Engineer: The target is an anti-anti-sigma factor from Actinomycetospora, possibly a single domain of it: MDVHPRAVRIRMYGDLDAGAAPRLHRVLTDTIAQVVEGPRTSVVRMTIDLEAVDLLAAAGMTVLLRARGVAESHGLDWVVCVNPRGRRALTMAGLDGALLLRR

The starting binder is a nanobody of 118 residues: QVQLQESGGGLVQAGGSLRLSCAASAANSDFIVVGWYRQAPGKERAAAAAALNGKPVGAADSVKGRFTISRDNAKNTVYLQMNSLKPEDTAVYYCAAILYDSFDGFYWGQGTQVTVSS

Predicted complex (target, then binder):
């Protein structure tokens, strides 16, 4: 019955490049703050759904890495969902282990 | 703004070892990611080994157990120890880093050639 961890899901679409990076940063930062400071102290996971994202560029990866570090410092699990093209981009950058592993 | 300079490349026989160095113009604490990336002729540049917040987080399957990334924070230097080298490891090796407070993505070094003869 209580098999669902409390989670916050963020779905993104379009291209995550240098132009989108500031907005992605604000969305992730605000969401973490709401989870940490709000009444939802039992939230244990952030799920970032990028399956509709076609281009995951280095600037987008940078924002995701920063957000993962912040989330982990507050004890939140970090899950990123990517399509095959996004997985390849992360693998080529050497960041698939850093961003795709669930904790 | 940030300058990265690789050294330590060269010609080595298969089975040999090399240690690459990457000197940075900024403190290692300014980097959220530092890694070594390689590009063989006719291939895309791809990660060989990377570290997040100073801890190794990625290595290509082809180099697991053979390549080790490390750092010396007093010298603002990152190393790649390459052991049991194979001809397939022949490539230009680049040091690259992502700064903690930047949206610029990766800053890249100039590259150093590693050639492994059979």
């Amino acid at each position: 019955m209580d098999v669902h961890p409390r989670a916050v899901r963020i779905r993104m679409y379009g291209d995550l490049d240098a132009g989108a990076a500031p907005r992605l940063h604000r969305v992730l930062t605000d969401t973490i703050a709401q989870v940490v400071e709000g009444p939802r102290t039992s939230v244990v996971r952030m799920t970032i759904d990028l399956e509709a994202v076609d281009l995951l560029a280095a600037a987008g990866m940078t924002v995701l890495l920063r957000a993962r570090g912040v989330a982990e410092s507050h004890g939140l699990d970090w899950v990123v969902c990517v399509n095959p093209r996004g997985r390849r981009a992360l693998t080529m950058a050497g960041l698939d282990g850093a961003l795709l592993l669930r904790r | 703004q940030v300058q990265l300079q690789e050294s330590g490349g060269g010609l080595v026989q298969a089975g040999g070892s090399l240690r690459l160095s990457c000197a940075a113009s900024a403190a290692n604490s300014d980097f959220i990611v530092v890694g070594w990336y390689r590009q063989a002729p006719g291939k895309e540049r791809a990660a060989a080994a990377a570290a997040l917040n100073g801890k190794p987080v990625g290595a290509a399957d082809s180099v697991k157990g053979r390549f080790t990334i490390s750092r010396d924070n007093a010298k603002n230097t990152v190393y790649l120890q390459m052991n049991s080298l194979k001809p397939e490891d022949t490539a230009v090796y680049y040091c690259a880093a992502i700064l903690y407070d930047s949206f610029d993505g990766f800053y890249w070094g100039q590259g150093t050639q590693v050639t492994v003869s059979s």

What is the site like?

Analyst: It is mostly helical. The target offers nonpolar surface around Ala21, Pro22, Val63 and Leu65, with His25 and Arg66 alongside, and a stretch from Arg88 to Ala98 that includes the loop residue Gly94. All structures and binding outcomes here are computed, not measured.

Engineer: The starting design is our baseline, and it has no reliable pose to read contacts from. Does Val33→Pro, in the binder's CDR1 loop, weaken binding?

Analyst: Yes, it is predicted to, so Val33 stays. The variant has no reliable pose either, leaving no contacts to explain the drop.

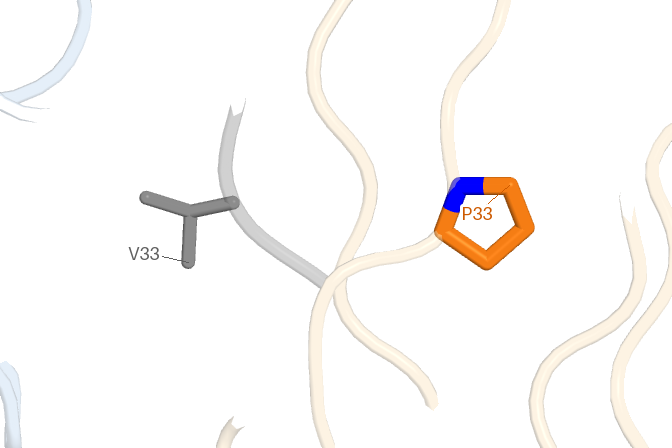
Val33→Pro is shown with the old side chain gray and the new one orange; target residues, blue in these close-ups, are too distant to appear here. Each close-up shows one of several predicted models, with close polar atoms joined by dashes; the text follows the consensus of the predictions, so the two can differ.

Engineer: Ser102→Gln + Gly105→Ile alters two CDR3 residues with no established contacts. Is this a better binder than the baseline?

Analyst: No, it is predicted to be poorer. Its placement remains uncertain, and the effects of the two changes cannot be separated.

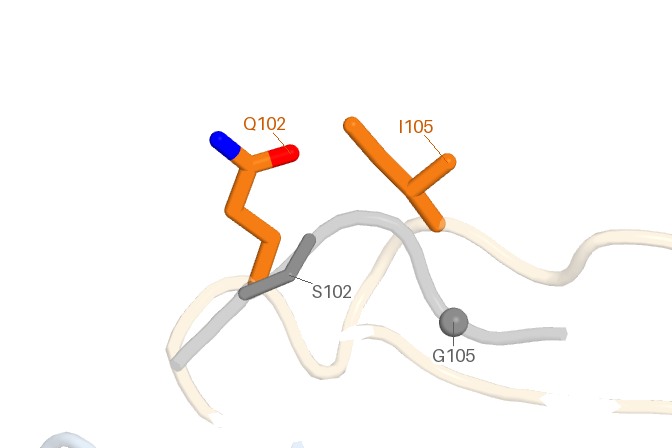
Ser102→Gln + Gly105→Ile is shown, with no target residue near enough to draw.

Engineer: The binder's Phe103 also has no known partners. Should I prioritize Phe103→Met when choosing what to make?

Analyst: No, deprioritize it; predicted binding falls. A flexible chain replaces an aromatic ring, but without a dependable pose I cannot say what is lost.

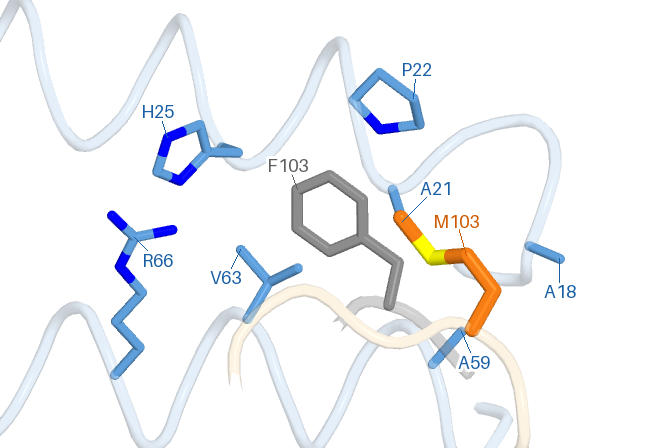
Phe103→Met is shown with target residues including Pro22, His25, Val63 and Arg66.

Engineer: Tyr100→Glu + Asp101→Phe reverses the order of an aromatic and an acidic residue in CDR3, neither with defined contacts. Does the binder attach better?

Analyst: No, the prediction is that it probably attaches less well. No settled pose emerges to explain why, and the starting design remains the baseline.

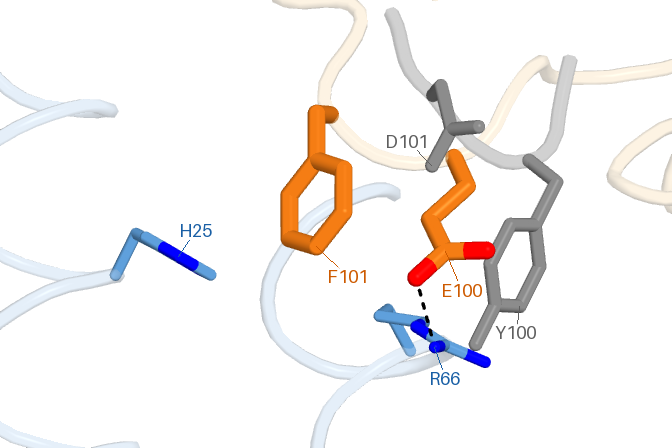
Tyr100→Glu + Asp101→Phe is shown with target His25 and Arg66.

Engineer: In CDR2, the contacts of Leu52 and Val57 are equally unknown. Does Leu52→Ile + Val57→Thr weaken binding?

Analyst: No, it greatly strengthens predicted binding and becomes the baseline. A clear pose appears, with Ile52 against target Leu65. Thr57 hydrogen-bonds to the target backbone at Gly94, pairs backbone to backbone with Gly97 and rests on Ala98. Threonine keeps valine's shape while adding a hydroxyl, which plausibly suits exposed backbone, but neither change can take the credit alone.

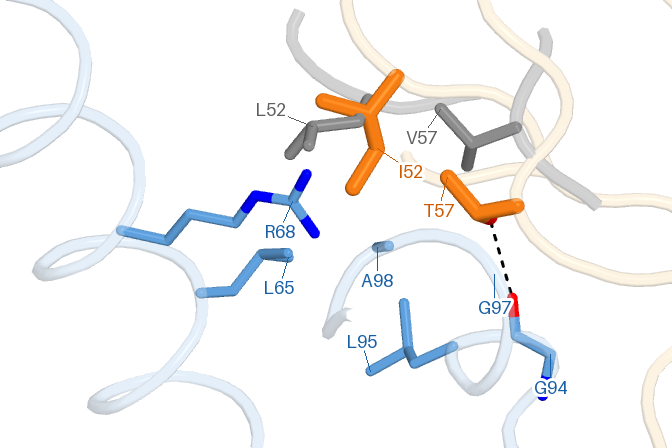
Leu52→Ile + Val57→Thr is shown with target residues including Leu65, Gly94, Gly97 and Ala98.

Engineer: The binder's Phe103 now sits against target Ala21, Pro22, His25 and Val63. Does Phe103→Trp make a better binder?

Analyst: No, a far poorer one in the prediction, and the pose becomes uncertain. The larger ring may not fit the way this baseline sits on the target.

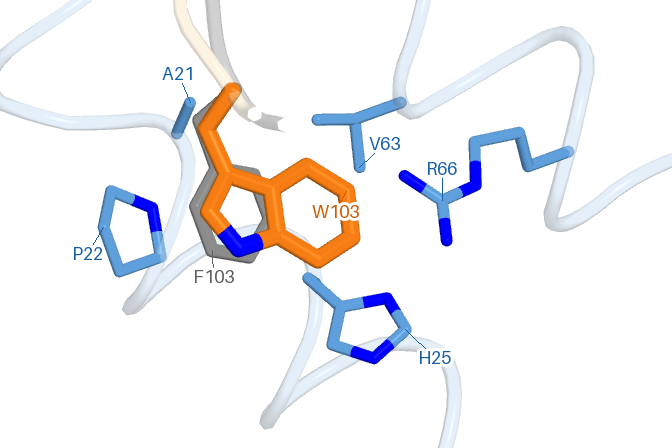
Phe103→Trp is shown with target Ala21, Pro22, His25, Val63 and Arg66.

Engineer: The binder's Thr57 bonds to target Gly94 and Gly97 and touches Ala98. Should Thr57→Asn be a priority?

Analyst: No, computed binding falls. Asn57 only grazes Gly97 and Ala98. The binder's Ala50 and Gly58 lose their contacts with target Gly94, and its Leu99 loses a backbone bond to Arg66. Binder Ile32, Ile52 and Phe106 gain packing against Leu65, Leu95 and Ala58, respectively, without making up the difference. Polarity alone seems insufficient here; threonine's shape probably matters too.

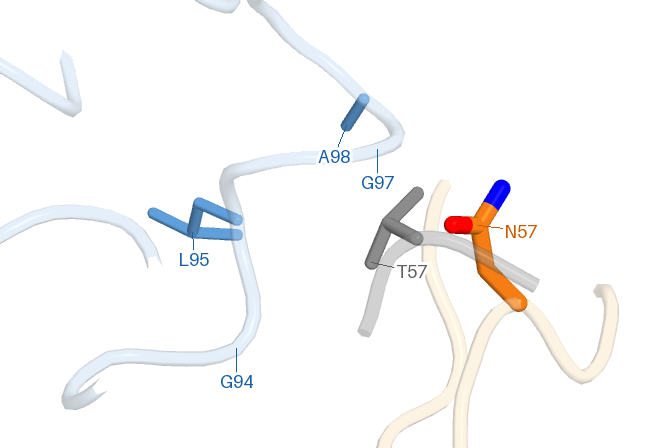
Thr57→Asn is shown with target Gly94, Leu95, Gly97 and Ala98.

Engineer: Phe103→Tyr adds a hydroxyl to the ring facing target Ala21, Pro22, His25 and Val63. Does the binder attach better afterward?

Analyst: No, it is expected to attach far less well, and it loses its defined pose. One possibility is that this largely nonpolar patch offers the hydroxyl no well-placed partner.

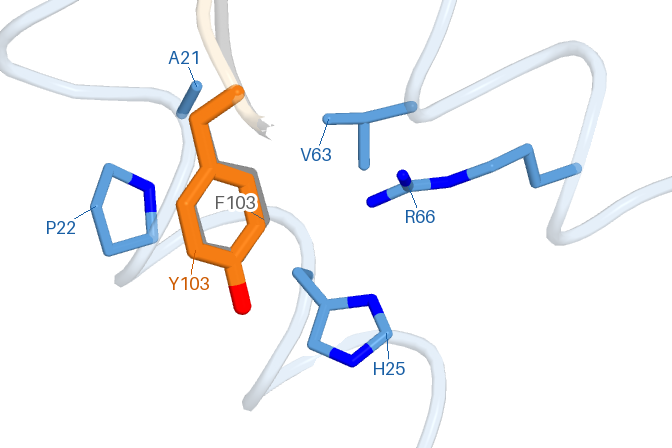
Phe103→Tyr is shown with target Ala21, Pro22, His25, Val63 and Arg66.

Engineer: The binder's Tyr100 lies against target Arg66 and bonds to it through its own backbone, while Phe103 covers the Pro22 patch. Does Tyr100→Phe + Phe103→Asn weaken binding?

Analyst: Yes, predicted binding drops sharply, with no trustworthy pose left. A small polar asparagine probably cannot replace the ring's packing, though losing the hydroxyl at 100 could contribute.

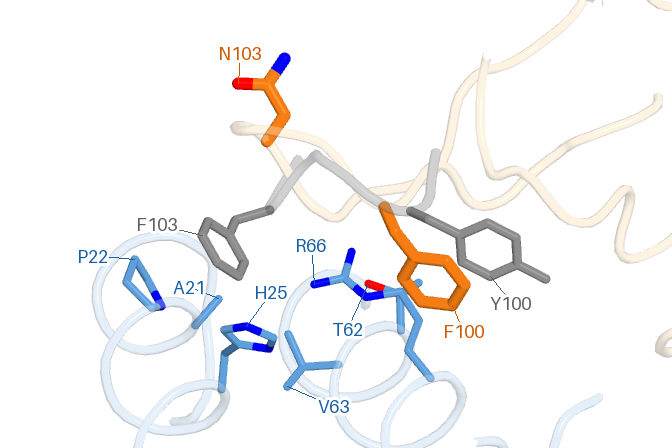
Tyr100→Phe + Phe103→Asn is overlaid on the baseline pose, with target residues including Pro22, His25 and Arg66.

Engineer: Phe106 in CDR3 contacts target Thr62, Ala93 and Leu95. Is the Phe106→Gly variant better than the baseline?

Analyst: No, it is modelled as a much poorer binder that cannot be reliably placed. Glycine removes the side chain and loosens the backbone, so lost packing and extra flexibility are both plausible causes.

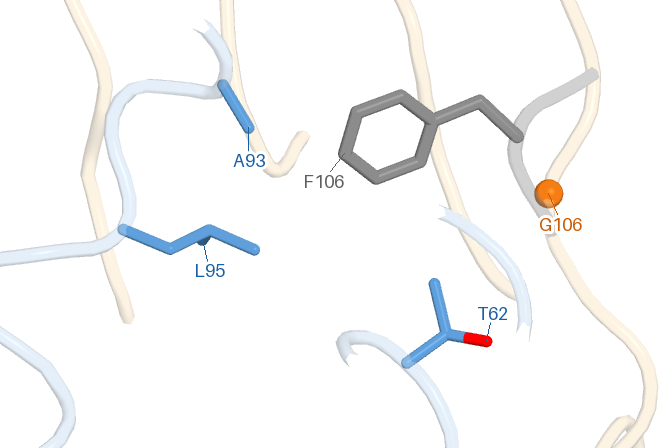
Phe106→Gly is overlaid on the baseline pose, with target Thr62, Ala93 and Leu95.

Engineer: Ile32 in CDR1 has no consistent contact, and Tyr100 packs and bonds with target Arg66. Should I prioritize Ile32→Leu + Tyr100→Arg?

Analyst: No, expected binding falls. Leu32 reaches target Leu65, and binder Val33 and Ile52 reach Leu95, but Arg100 keeps only the backbone bond to Arg66. The binder also loses both Thr57 hydrogen bonds and Ala50's contact with Gly94. Placing two arginines together may be unfavorable, although neither change is isolated.

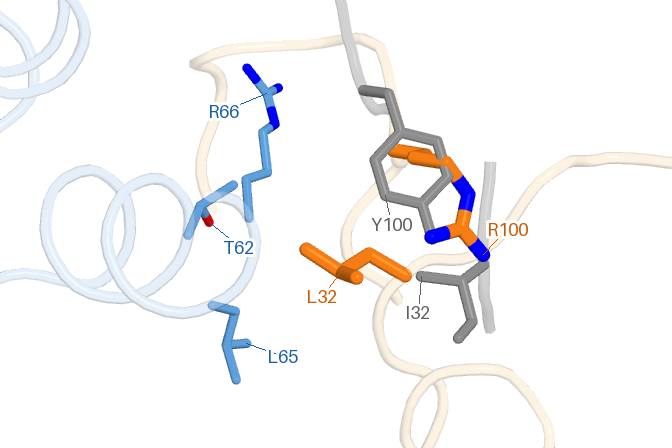
Ile32→Leu + Tyr100→Arg is shown with target Thr62, Leu65 and Arg66.

Engineer: The baseline's Thr57 holds the target backbone at Gly94 and Gly97, and its Ser102 backbone bonds to Arg66. Does it attach better after Thr57→Glu + Ser102→His?

Analyst: No, far less well by prediction, and no clear pose remains. Glutamate is longer and cannot donate a side-chain hydrogen bond as threonine does, which may explain it, but histidine could share the blame.

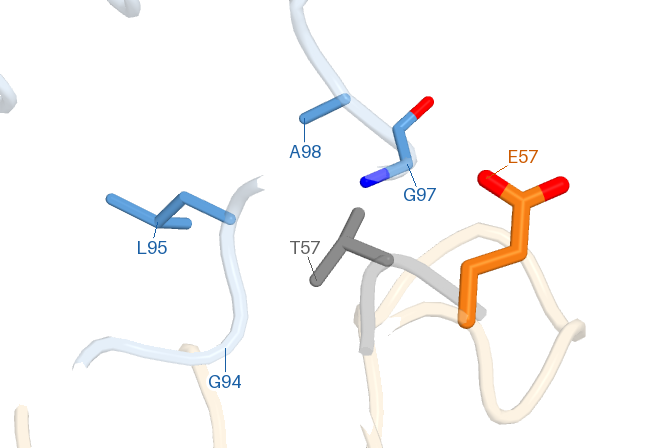
Thr57→Glu is overlaid on the baseline pose, with target Gly94, Leu95, Gly97 and Ala98.

Engineer: The binder's Ile52 leans on target Leu65. Does Ile52→Val weaken binding?

Analyst: No, it strengthens predicted binding, and the baseline takes Val52. Valine touches both Leu65 and Ala98, while binder Ile32 gains Leu65 and Arg66, and Val33 gains Leu95. Three backbone bonds disappear, from binder Thr57, Gly58 and Leu99 to target Gly97, Gly94 and Arg66, respectively. Removing one carbon may let the binder settle into packing that outweighs those bonds.

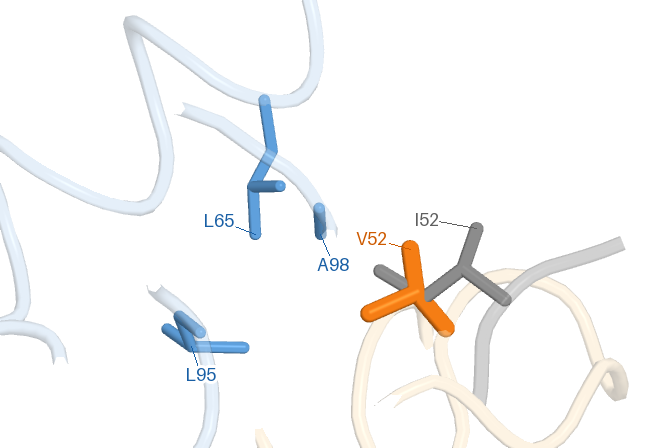
Ile52→Val is shown with target Leu65, Leu95 and Ala98.

Engineer: With Val52 on target Leu65 and Ala98, and Phe103 still on the Pro22 patch, does Val52→Ile + Phe103→Ile give a better binder?

Analyst: No, it is predicted to be far poorer, without a dependable pose. Ile52 is compatible with a clear pose when Phe103 is present, so suspicion falls mainly on losing the aromatic ring.

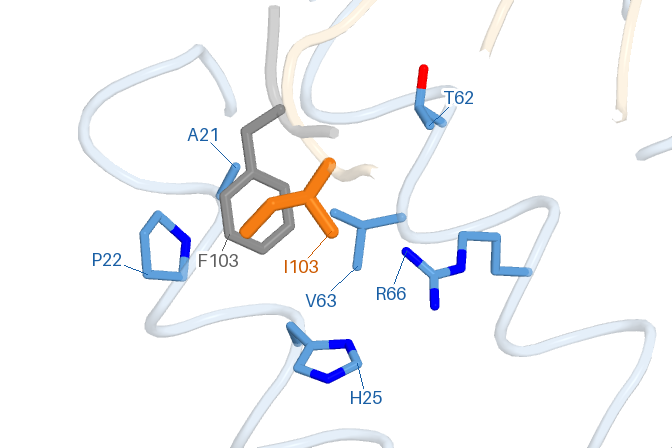
Phe103→Ile is shown with target residues including Pro22, His25, Val63 and Arg66.

Engineer: On the Val52 baseline, Phe103 touches target Ala21, Pro22, His25 and Val63. Should I prioritize Phe103→Trp here?

Analyst: Yes, predicted binding rises, and this becomes the baseline. Trp103 keeps those partners and adds target Thr62 and Arg66. The same change is strongly unfavorable with Ile52, so its effect depends on position 52. Perhaps valine shifts the binder enough to accommodate the larger ring.

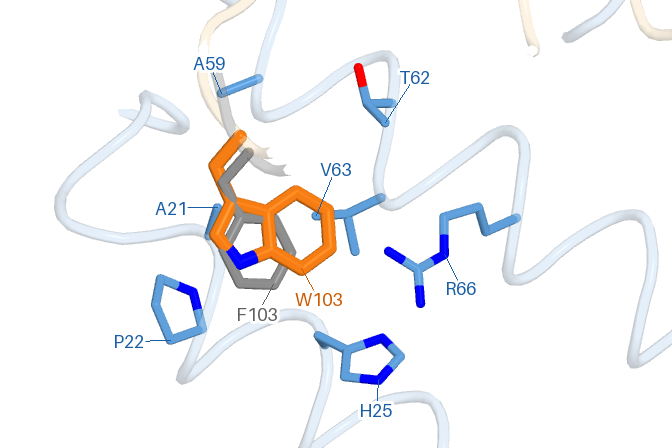
Phe103→Trp is shown with target residues including Pro22, His25, Thr62, Val63 and Arg66.

Engineer: Neither Asn28 in CDR1 nor Lys55 in CDR2 touches the target consistently. Does the binder attach better after Asn28→Leu + Lys55→Arg?

Analyst: Yes, it is predicted to attach better, and both changes are kept. Neither new residue makes a lasting contact. Thr57's bond to target Gly94 registers again, but the contacts do not explain how either change helps.

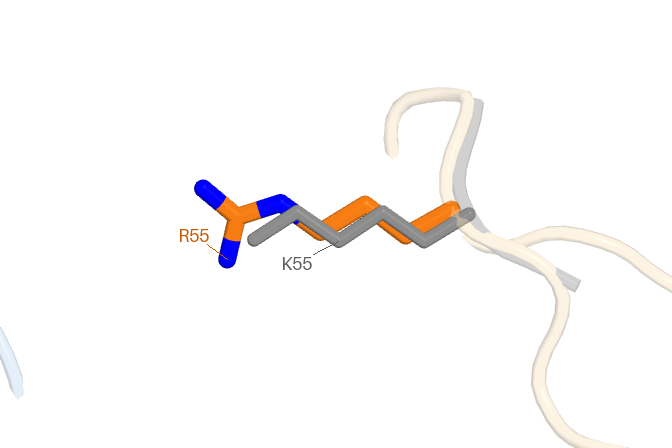
Lys55→Arg is shown, with no target residue near enough to draw.

Engineer: Which design is best overall?

Analyst: The one carrying Asn28→Leu + Leu52→Val + Lys55→Arg + Val57→Thr + Phe103→Trp. It has a confidently modelled interface and far better predicted binding than the start: QVQLQESGGGLVQAGGSLRLSCAASAALSDFIVVGWYRQAPGKERAAAAAAVNGRPTGAADSVKGRFTISRDNAKNTVYLQMNSLKPEDTAVYYCAAILYDSWDGFYWGQGTQVTVSS

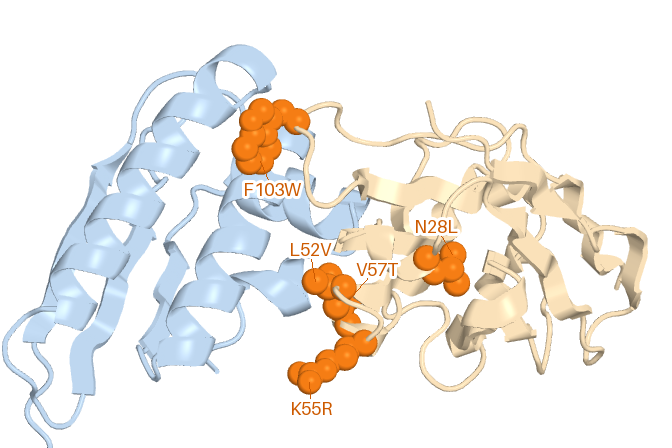
The final complex is shown with the target pale blue, the binder pale orange and side chains that differ from the start as orange spheres.

Engineer: What does this target want from a binder?

Analyst: The predictions favor nonpolar packing combined with hydrogen bonds to the target's backbone. In CDR2, that means a compact valine at 52 against Leu65 and Ala98, and threonine at 57 bonding to Gly94. In CDR3, they favor aromatics: Tyr100 on Arg66, Phe106 on Ala58 and Ala93, and tryptophan at 103 across the Pro22 patch, provided Val52 accompanies it.

Binder Ile32, Val33, Ala50 and Ile98 add packing. The framework contributes too, though no variant probes it: Tyr37 bonds to target Ala93's backbone, Glu44 forms a salt bridge with Arg88, and Ala46 and Ala47 meet Met92.

The predictions argue against proline at 33, asparagine at 57, glycine at 106 and tyrosine at 103. Nonaromatic residues at 103 and charged ones at 57 or 100 also look unfavorable, though that evidence comes mostly from paired changes. Above all, they favor choosing positions 52 and 103 together.